User: What surface does this minibinder cover on its target, the GyrI-like domain-containing protein from Virgibacillus soli?

Target: MKPYLEYMQPFTFRSFAHKQLGYHLFYDIWMDALKYMDLIHNSILMAVIDEASTYMVGIKLQPQCNGEFYSGNMYYSVYHYGQIESIKDTYIKMYQHWIPQNGLKVKQGAVLEIYEKHRPVKISIPIERSSNVVC

Starting binder: MRRIRLEDFDDDDDDVEELIDDMLDFIEEVKKEKEKYSEEEPLFLFQAKKFIKRLKRLKKLLKENGKDSEKLKKYVKQQMKDMVKFINYYEE

Modelled complex:
């Protein structure tokens, strides 16, 4: 796994289901989302983890659409090459090793999980645009 | 491989336990094919494993609840329809 910096353009998020992170019923939240599969056929599936540790599942939309607006931001991103069950290990590496070792500062904001068809899961952690950031 | 379609669940005369067995066979075959690309289909493979476990539980519930089975049969058919929608999303 090789993390990288990226800027993501503004987007709107439309959620279908919510869980507190302490209730890791990942199967159950995506089962609730299945009811909307006809609506998401050509959309990017996304999970958003907010500051209250609410895990939300939904779709990424153009910024002008109805939903919750997210401004453009810098992210520290990695593709998780593995089973969903091991995703916690990637978060640990990002927060405890890679982010500190690269002098990055985590910005207050939502963490993104991006579930594109035929691609690994992407984890994106918001970071500050400090002038002293080293990649 | 027999493809399962949404209209396959519209017949009230269906043996729902047989439909579950057909669905299990279908999911196992699709899962087996997608496992060749496991680094690129993590959500599908995760959910396919969960679908199999859920279908086995639903089959057991059908066997245990014979006299109330019509409501349970409708619930189970709806669960399988939702699973087919998920699978179709990844079969594009």
């Amino acid at each position: 796994m090789k993390p990288y910096l990226e800027y993501m353009q503004p987007f709107t998020f439309r959620s279908f289901a919510h869980k507190q992170l302490g209730y890791h019923l990942f199967y159950d939240i995506w089962m609730d989302a299945l009811k909307y599969m006809d609506l998401i056929h050509n959309s990017i599936l996304m999970a958003v983890i907010d500051e209250a540790s609410t895990y939300m599942v939904g779709i990424k939309l153009q910024p002008q659409c109805n939903g919750e607006f997210y401004s453009g931001n810098m992210y520290y991103s990695v593709y998780h090459y593995g089973q969903i069950e091991s995703i916690k290990d990637t978060y640990i590496k990002m927060y405890q090793h890679w982010i500190p070792q690269n002098g990055l500062k985590v910005k207050q904001g939502a963490v993104l999980e991006i579930y594109e068809k035929h691609r690994p899961v992407k984890i994106s952690i918001p970071i500050e645009r400090s002038s002293n950031v080293v990649c | 491989m027999r493809r399962i379609r949404l209209e396959d669940f519209d017949d009230d005369d269906d043996d729902v336990e047989e439909l579950i067995d057909d669905m299990l066979d279908f999911i196992e075959e699709v899962k087996k094919e997608k496992e060749k690309y496991s680094e690129e289909e993590p959500l599908f493979l995760f959910q396919a494993k969960k679908f199999i476990k859920r279908l086995k539980r639903l089959k057991k519930l059908l066997k245990e609840n014979g006299k109330d089975s019509e409501k349970l049969k409708k619930y189970v058919k709806q669960q399988m329809k939702d699973m087919v929608k998920f699978i179709n999303y990844y079969e594009e």

Advisor: Binder helices 3 and 4 cover a largely nonpolar helical patch around target W30, M31 and L34, plus neighboring loops bearing H41, I84 and K117 through P120. All structures here are computed, and each change in binding is a model's prediction, not a measurement.

User: The first trial is E92Y, at the binder's tip, where glutamate hydrogen-bonds to target H41. Is it predicted to improve on the start?

Advisor: No, it is a large step backward, with no reliable placement of the binder. A bulky ring may fit poorly here.

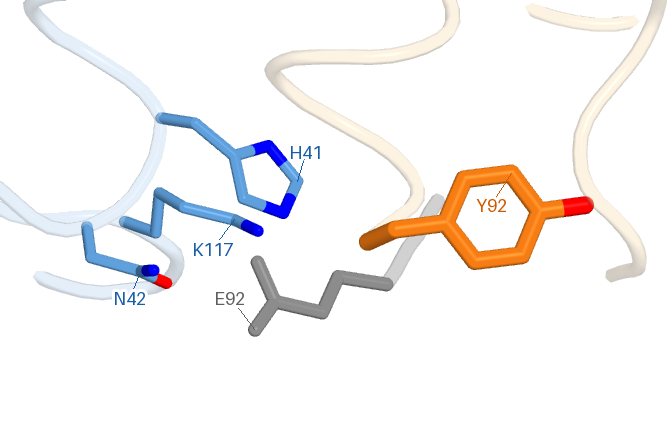
E92Y near target H41, N42 and K117, with the old side chain gray, the new one orange and target residues blue. Only one of the repeated predictions is pictured each time, with dashes for its possible hydrogen bonds; the text follows the consensus of the predictions, so the two can differ.

User: Binder F86, in helix 4, rests against target L34 and M37. Is F86N a good or bad idea?

Advisor: Bad: predicted binding plummets, and the binder's position becomes uncertain. A small polar amide probably cannot cover these greasy side chains.

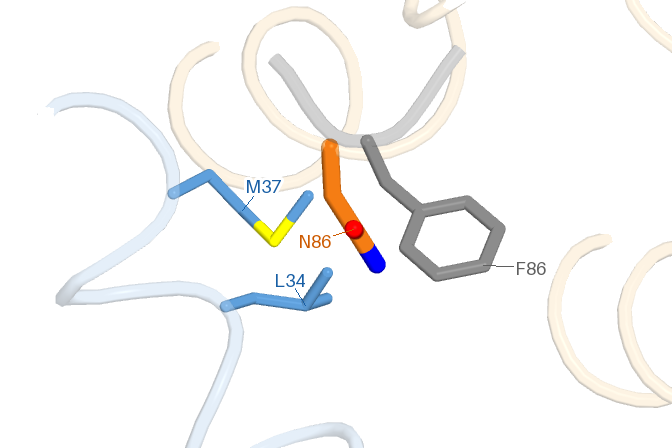
F86N, overlaid on the earlier pose, beside target L34 and M37.

User: Binder D82, one turn earlier, touches target L34. If built, would D82N beat the start?

Advisor: Most likely, yes, and it becomes the best design so far. Asparagine still touches L34, so the likely benefit is removing a charge beside a nonpolar residue.

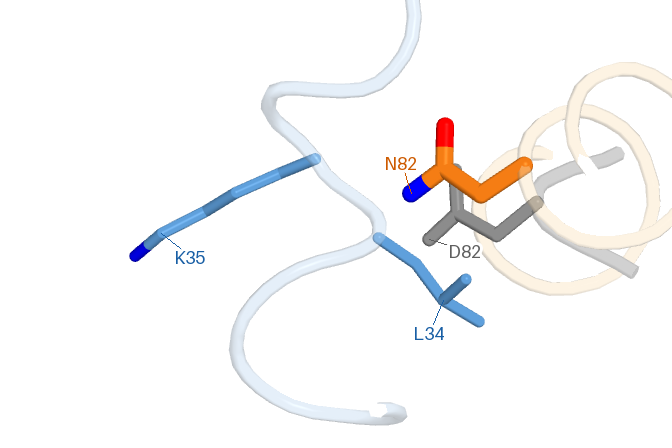
D82N beside target L34 and K35.

User: Binder R54, in helix 3, now touches target M31 and forms a salt bridge with D28. Where does R54K land?

Advisor: On par in the prediction, so arginine stays. Lysine keeps M31 but loses the bridge, suggesting that the bridge contributes little.

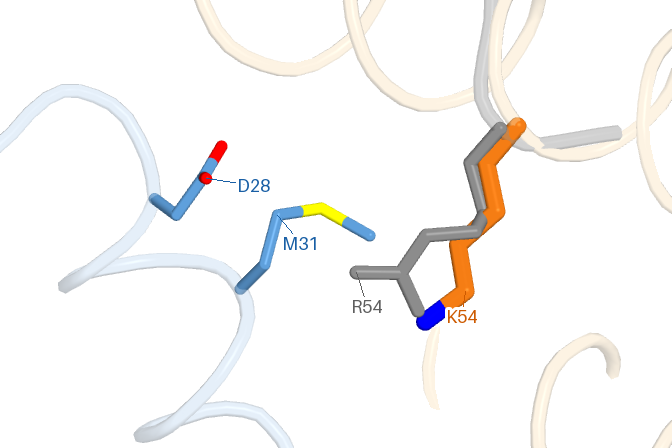
R54K beside target D28 and M31.

User: Binder E92 now just grazes target K117. Would E92Q hurt the grip?

Advisor: No, predicted binding holds steady, and E92 stays. Glutamine brushes target H41, N42, K117 and H118. The charge seems dispensable if the size is preserved.

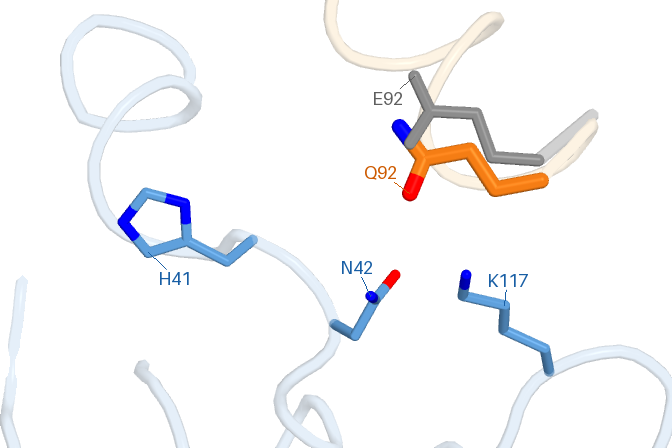
E92Q near target H41, N42 and K117.

User: Binder Q47, in helix 3, touches target W30, while Q79, in helix 4, skims M31. Estimate the effect of Q47M/Q79L.

Advisor: It likely improves binding, and both substitutions join D82N in the best design so far. M47 reaches target W30, M31 and L34, while L79 grazes L34. Nonpolar side chains plausibly suit this patch, though neither can be credited alone.

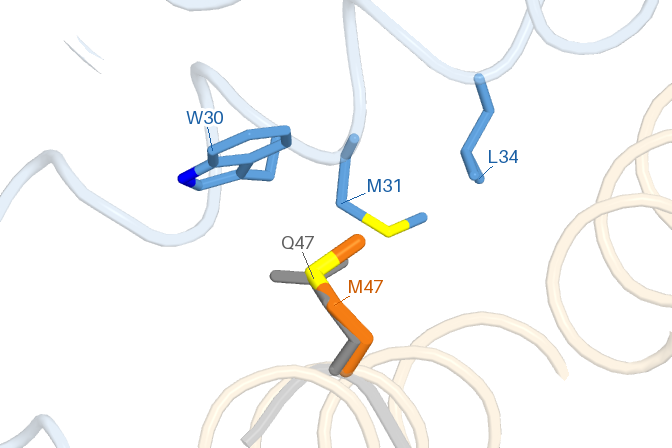
Q47M beside target W30, M31 and L34.

User: Binder K50, in helix 3, now touches target M31, and F86 meets L34 and M37. Is K50P/F86P predicted to be an improvement?

Advisor: No, it is a major setback, leaving no dependable pose. Proline lacks the backbone hydrogen a helix needs, so either substitution could distort the binding face.

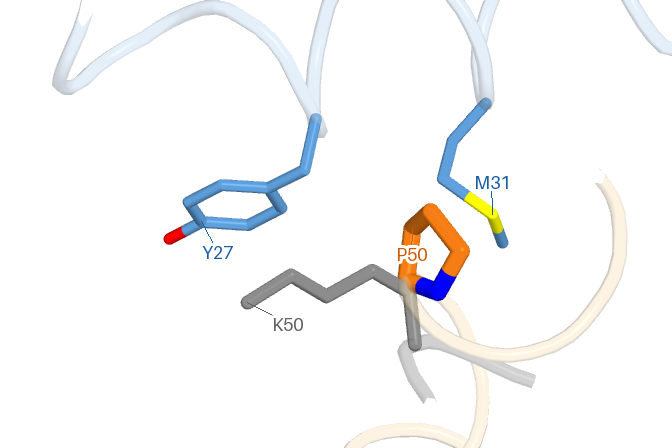
K50P, overlaid on the earlier pose, near target Y27 and M31.

User: Is F86Y, at that same contact with target L34 and M37, a good or bad idea?

Advisor: Bad, as predicted binding drops. Tyrosine keeps both contacts, but binder L43 loses target I84 and binder R54 loses M31. The added hydroxyl may nudge the binder aside.

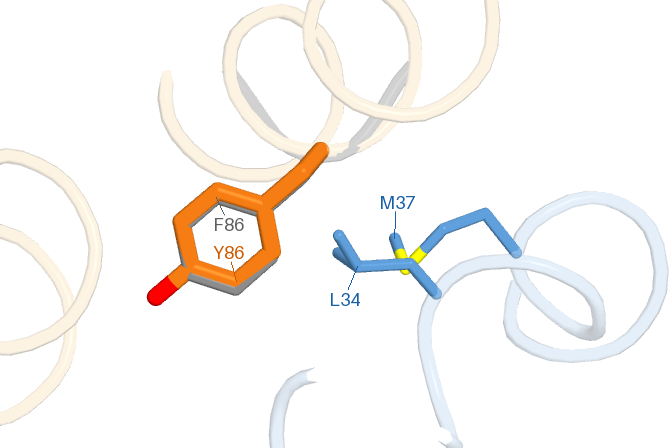
F86Y beside target L34 and M37.

User: Binder N82 touches target L34. Would N82F beat the best design so far?

Advisor: Probably not; it is expected to fall short. Phenylalanine reaches target K35 as well as L34, but may be too bulky here.

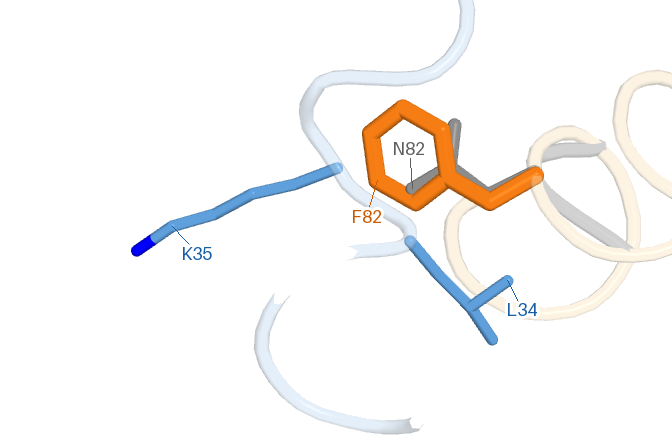
N82F beside target L34 and K35.

User: Where does N82Y, at the same spot against target L34, land?

Advisor: Below the best design so far, by prediction. Tyrosine also reaches K35, while binder R54 loses target M31. Both rings appear to fit less well than the compact amide.

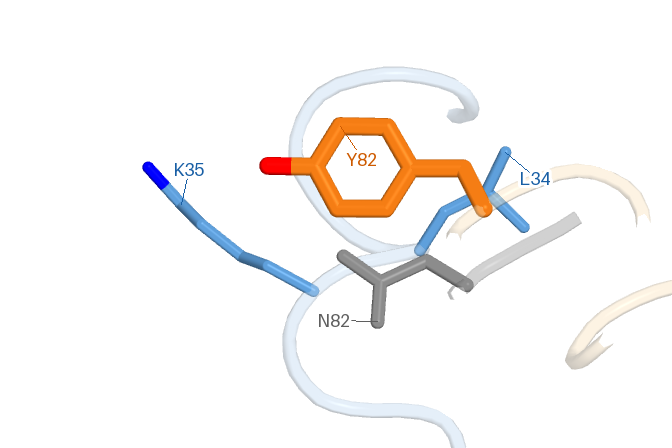
N82Y beside target L34 and K35.

User: Binder L43, early in helix 3, nestles against target W30, I84 and Y115. Would L43A hurt the grip?

Advisor: Yes, predicted binding weakens sharply. Alanine touches only target F26, and the binder shifts, taking its M47 off M31 and L34. Leucine probably fills a hollow that a methyl group cannot.

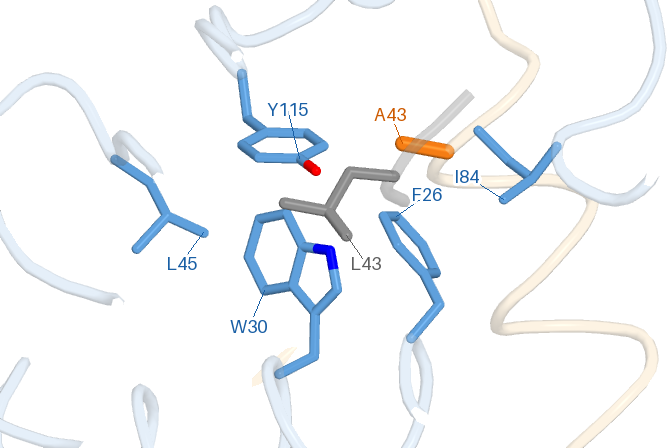
L43A among target F26, W30, L45, I84 and Y115.

User: Binder P42, at the start of helix 3, contacts target I84, P120 and V121. Estimate the effect of P42V.

Advisor: It likely impairs binding severely. Valine trades target P120 for Q83, and binder L43 loses I84. Proline's rigid ring may both start the helix and position its neighbor.

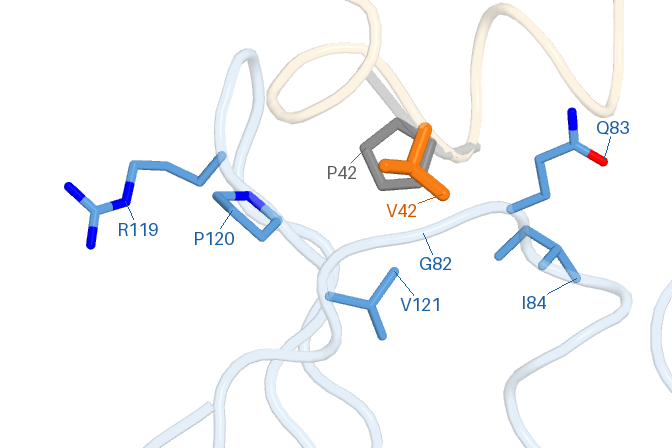
P42V among target G82, Q83, I84, R119, P120 and V121.

User: P42Q/F51L changes that proline along with binder F51, which lies on target M31 and L34. Is an improvement predicted?

Advisor: No, it is a step backward. Q42 hydrogen-bonds to the target backbone at H80, G82 and V121, and L51 keeps both contacts, but binder L43 loses I84 and M47 loses L34. The new bonds may not offset the disturbed packing, and either substitution could be responsible.

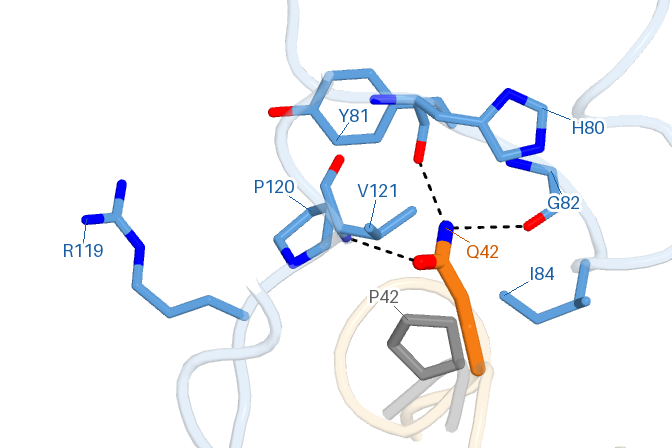
P42Q among target H80, Y81, G82, I84, R119, P120 and V121.

User: N82D restores the binder's original aspartate where asparagine touches target L34. Good or bad idea?

Advisor: Bad; modelled binding falls. Aspartate scarcely reaches L34, binder R54 loses target M31, and F86 loses M37. This supports a preference for a neutral side chain.

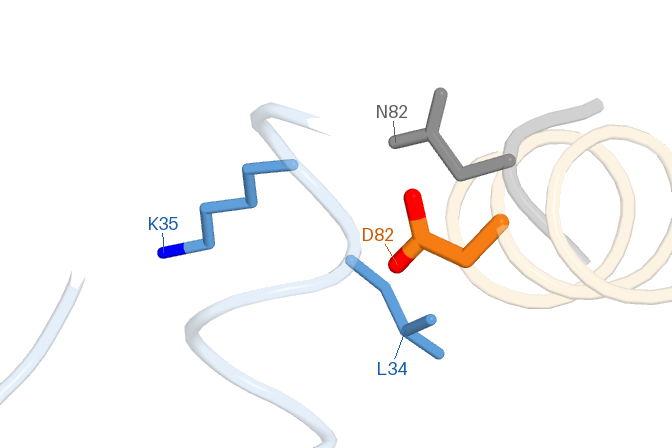
N82D beside target L34 and K35.

User: Binder Y89, in helix 4, contacts target M37, I40, L45 and K117. It hydrogen-bonds to the S43 backbone and, through its own backbone, to K117. Would Y89E beat the best design so far?

Advisor: Probably not; it is predicted to trail. Glutamate keeps the K117 bond, touches target D38 and bonds to H41, but gives up the nonpolar packing and the S43 bond. Tyrosine's ring and hydroxyl seem to provide both at once.

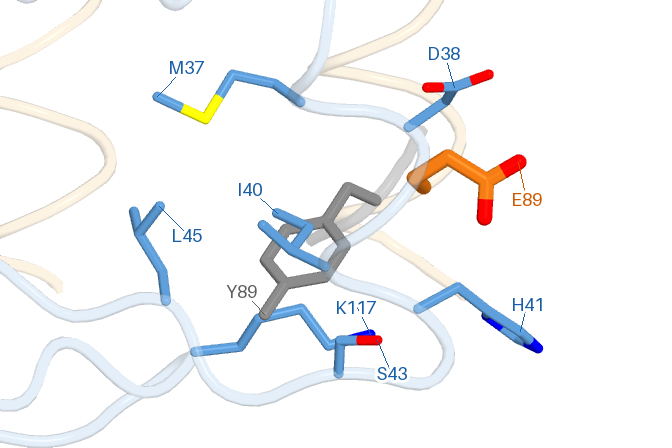
Y89E among target M37, D38, I40, H41, S43, L45 and K117.

User: Where does L43K land, replacing the binder leucine against target W30, I84 and Y115?

Advisor: Far below the best design so far, by prediction. Lysine instead touches target F26 and V121 and bonds to the E116 and R119 backbone. The binder shifts, and its E40 loses a backbone bond with R119. The charge probably cannot settle into leucine's nonpolar site.

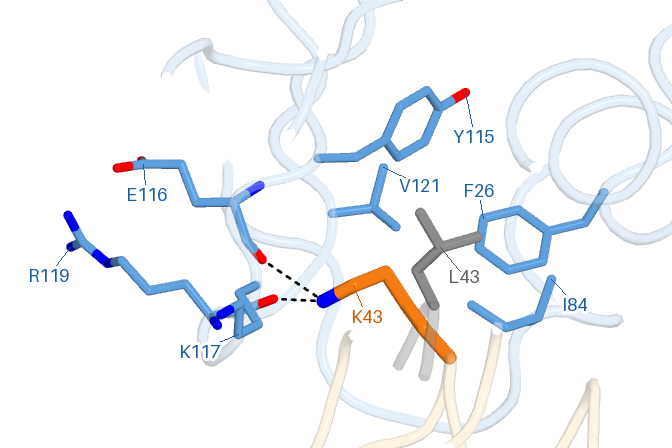
L43K among target F26, I84, Y115, E116, K117, R119 and V121.

User: Would F86L, replacing the binder ring against target L34 and M37, hurt the grip?

Advisor: No, it is predicted to improve it, and the substitution is kept. Leucine touches only L34. Binder E40 gains a backbone bond with target H118, M47 reaches Y27 and R54 pairs with D28, although L43, M47 and F51 each lose a contact. A smaller side chain that is still nonpolar may let the binder seat better.

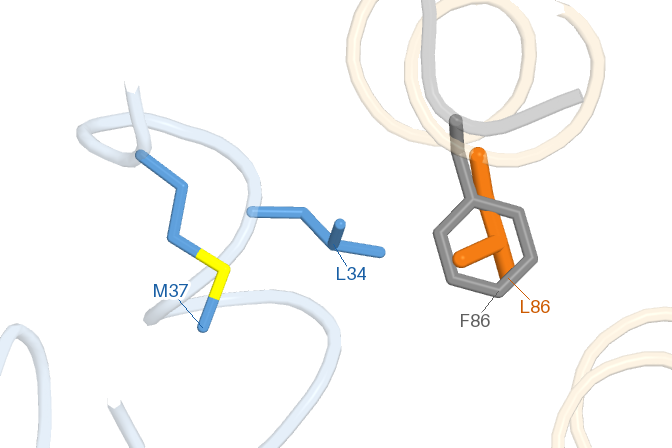
F86L beside target L34 and M37.

User: Which design is best overall, and what does this target want?

Advisor: The best carries Q47M/Q79L/D82N/F86L. It is predicted to bind far better than the start, with a confidently modelled interface.

Final binder: MRRIRLEDFDDDDDDVEELIDDMLDFIEEVKKEKEKYSEEEPLFLFMAKKFIKRLKRLKKLLKENGKDSEKLKKYVKQLMKNMVKLINYYEE

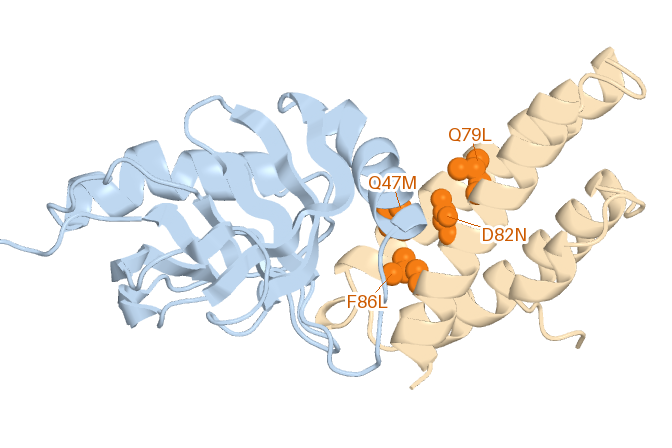
The final complex, with the target pale blue, the binder pale orange and side chains that differ from the start as orange spheres.

The predictions favor binder P42 against target I84 and P120, L43 against W30 and Y115, and Y89 packing among I40, L45 and K117 while bonding to S43. Along the target's M31 and L34 patch, they favor nonpolar M47 and L79 as a pair, a compact neutral amide at binder position 82, and leucine over an aromatic ring at 86. Binder positions 54 and 92 tolerate conservative swaps.

They argue against shrinking or charging binder position 43, replacing P42 or Y89, putting an acid or a ring at 82, a polar group at 86 or tyrosine at 92, and placing prolines within the contacting helices.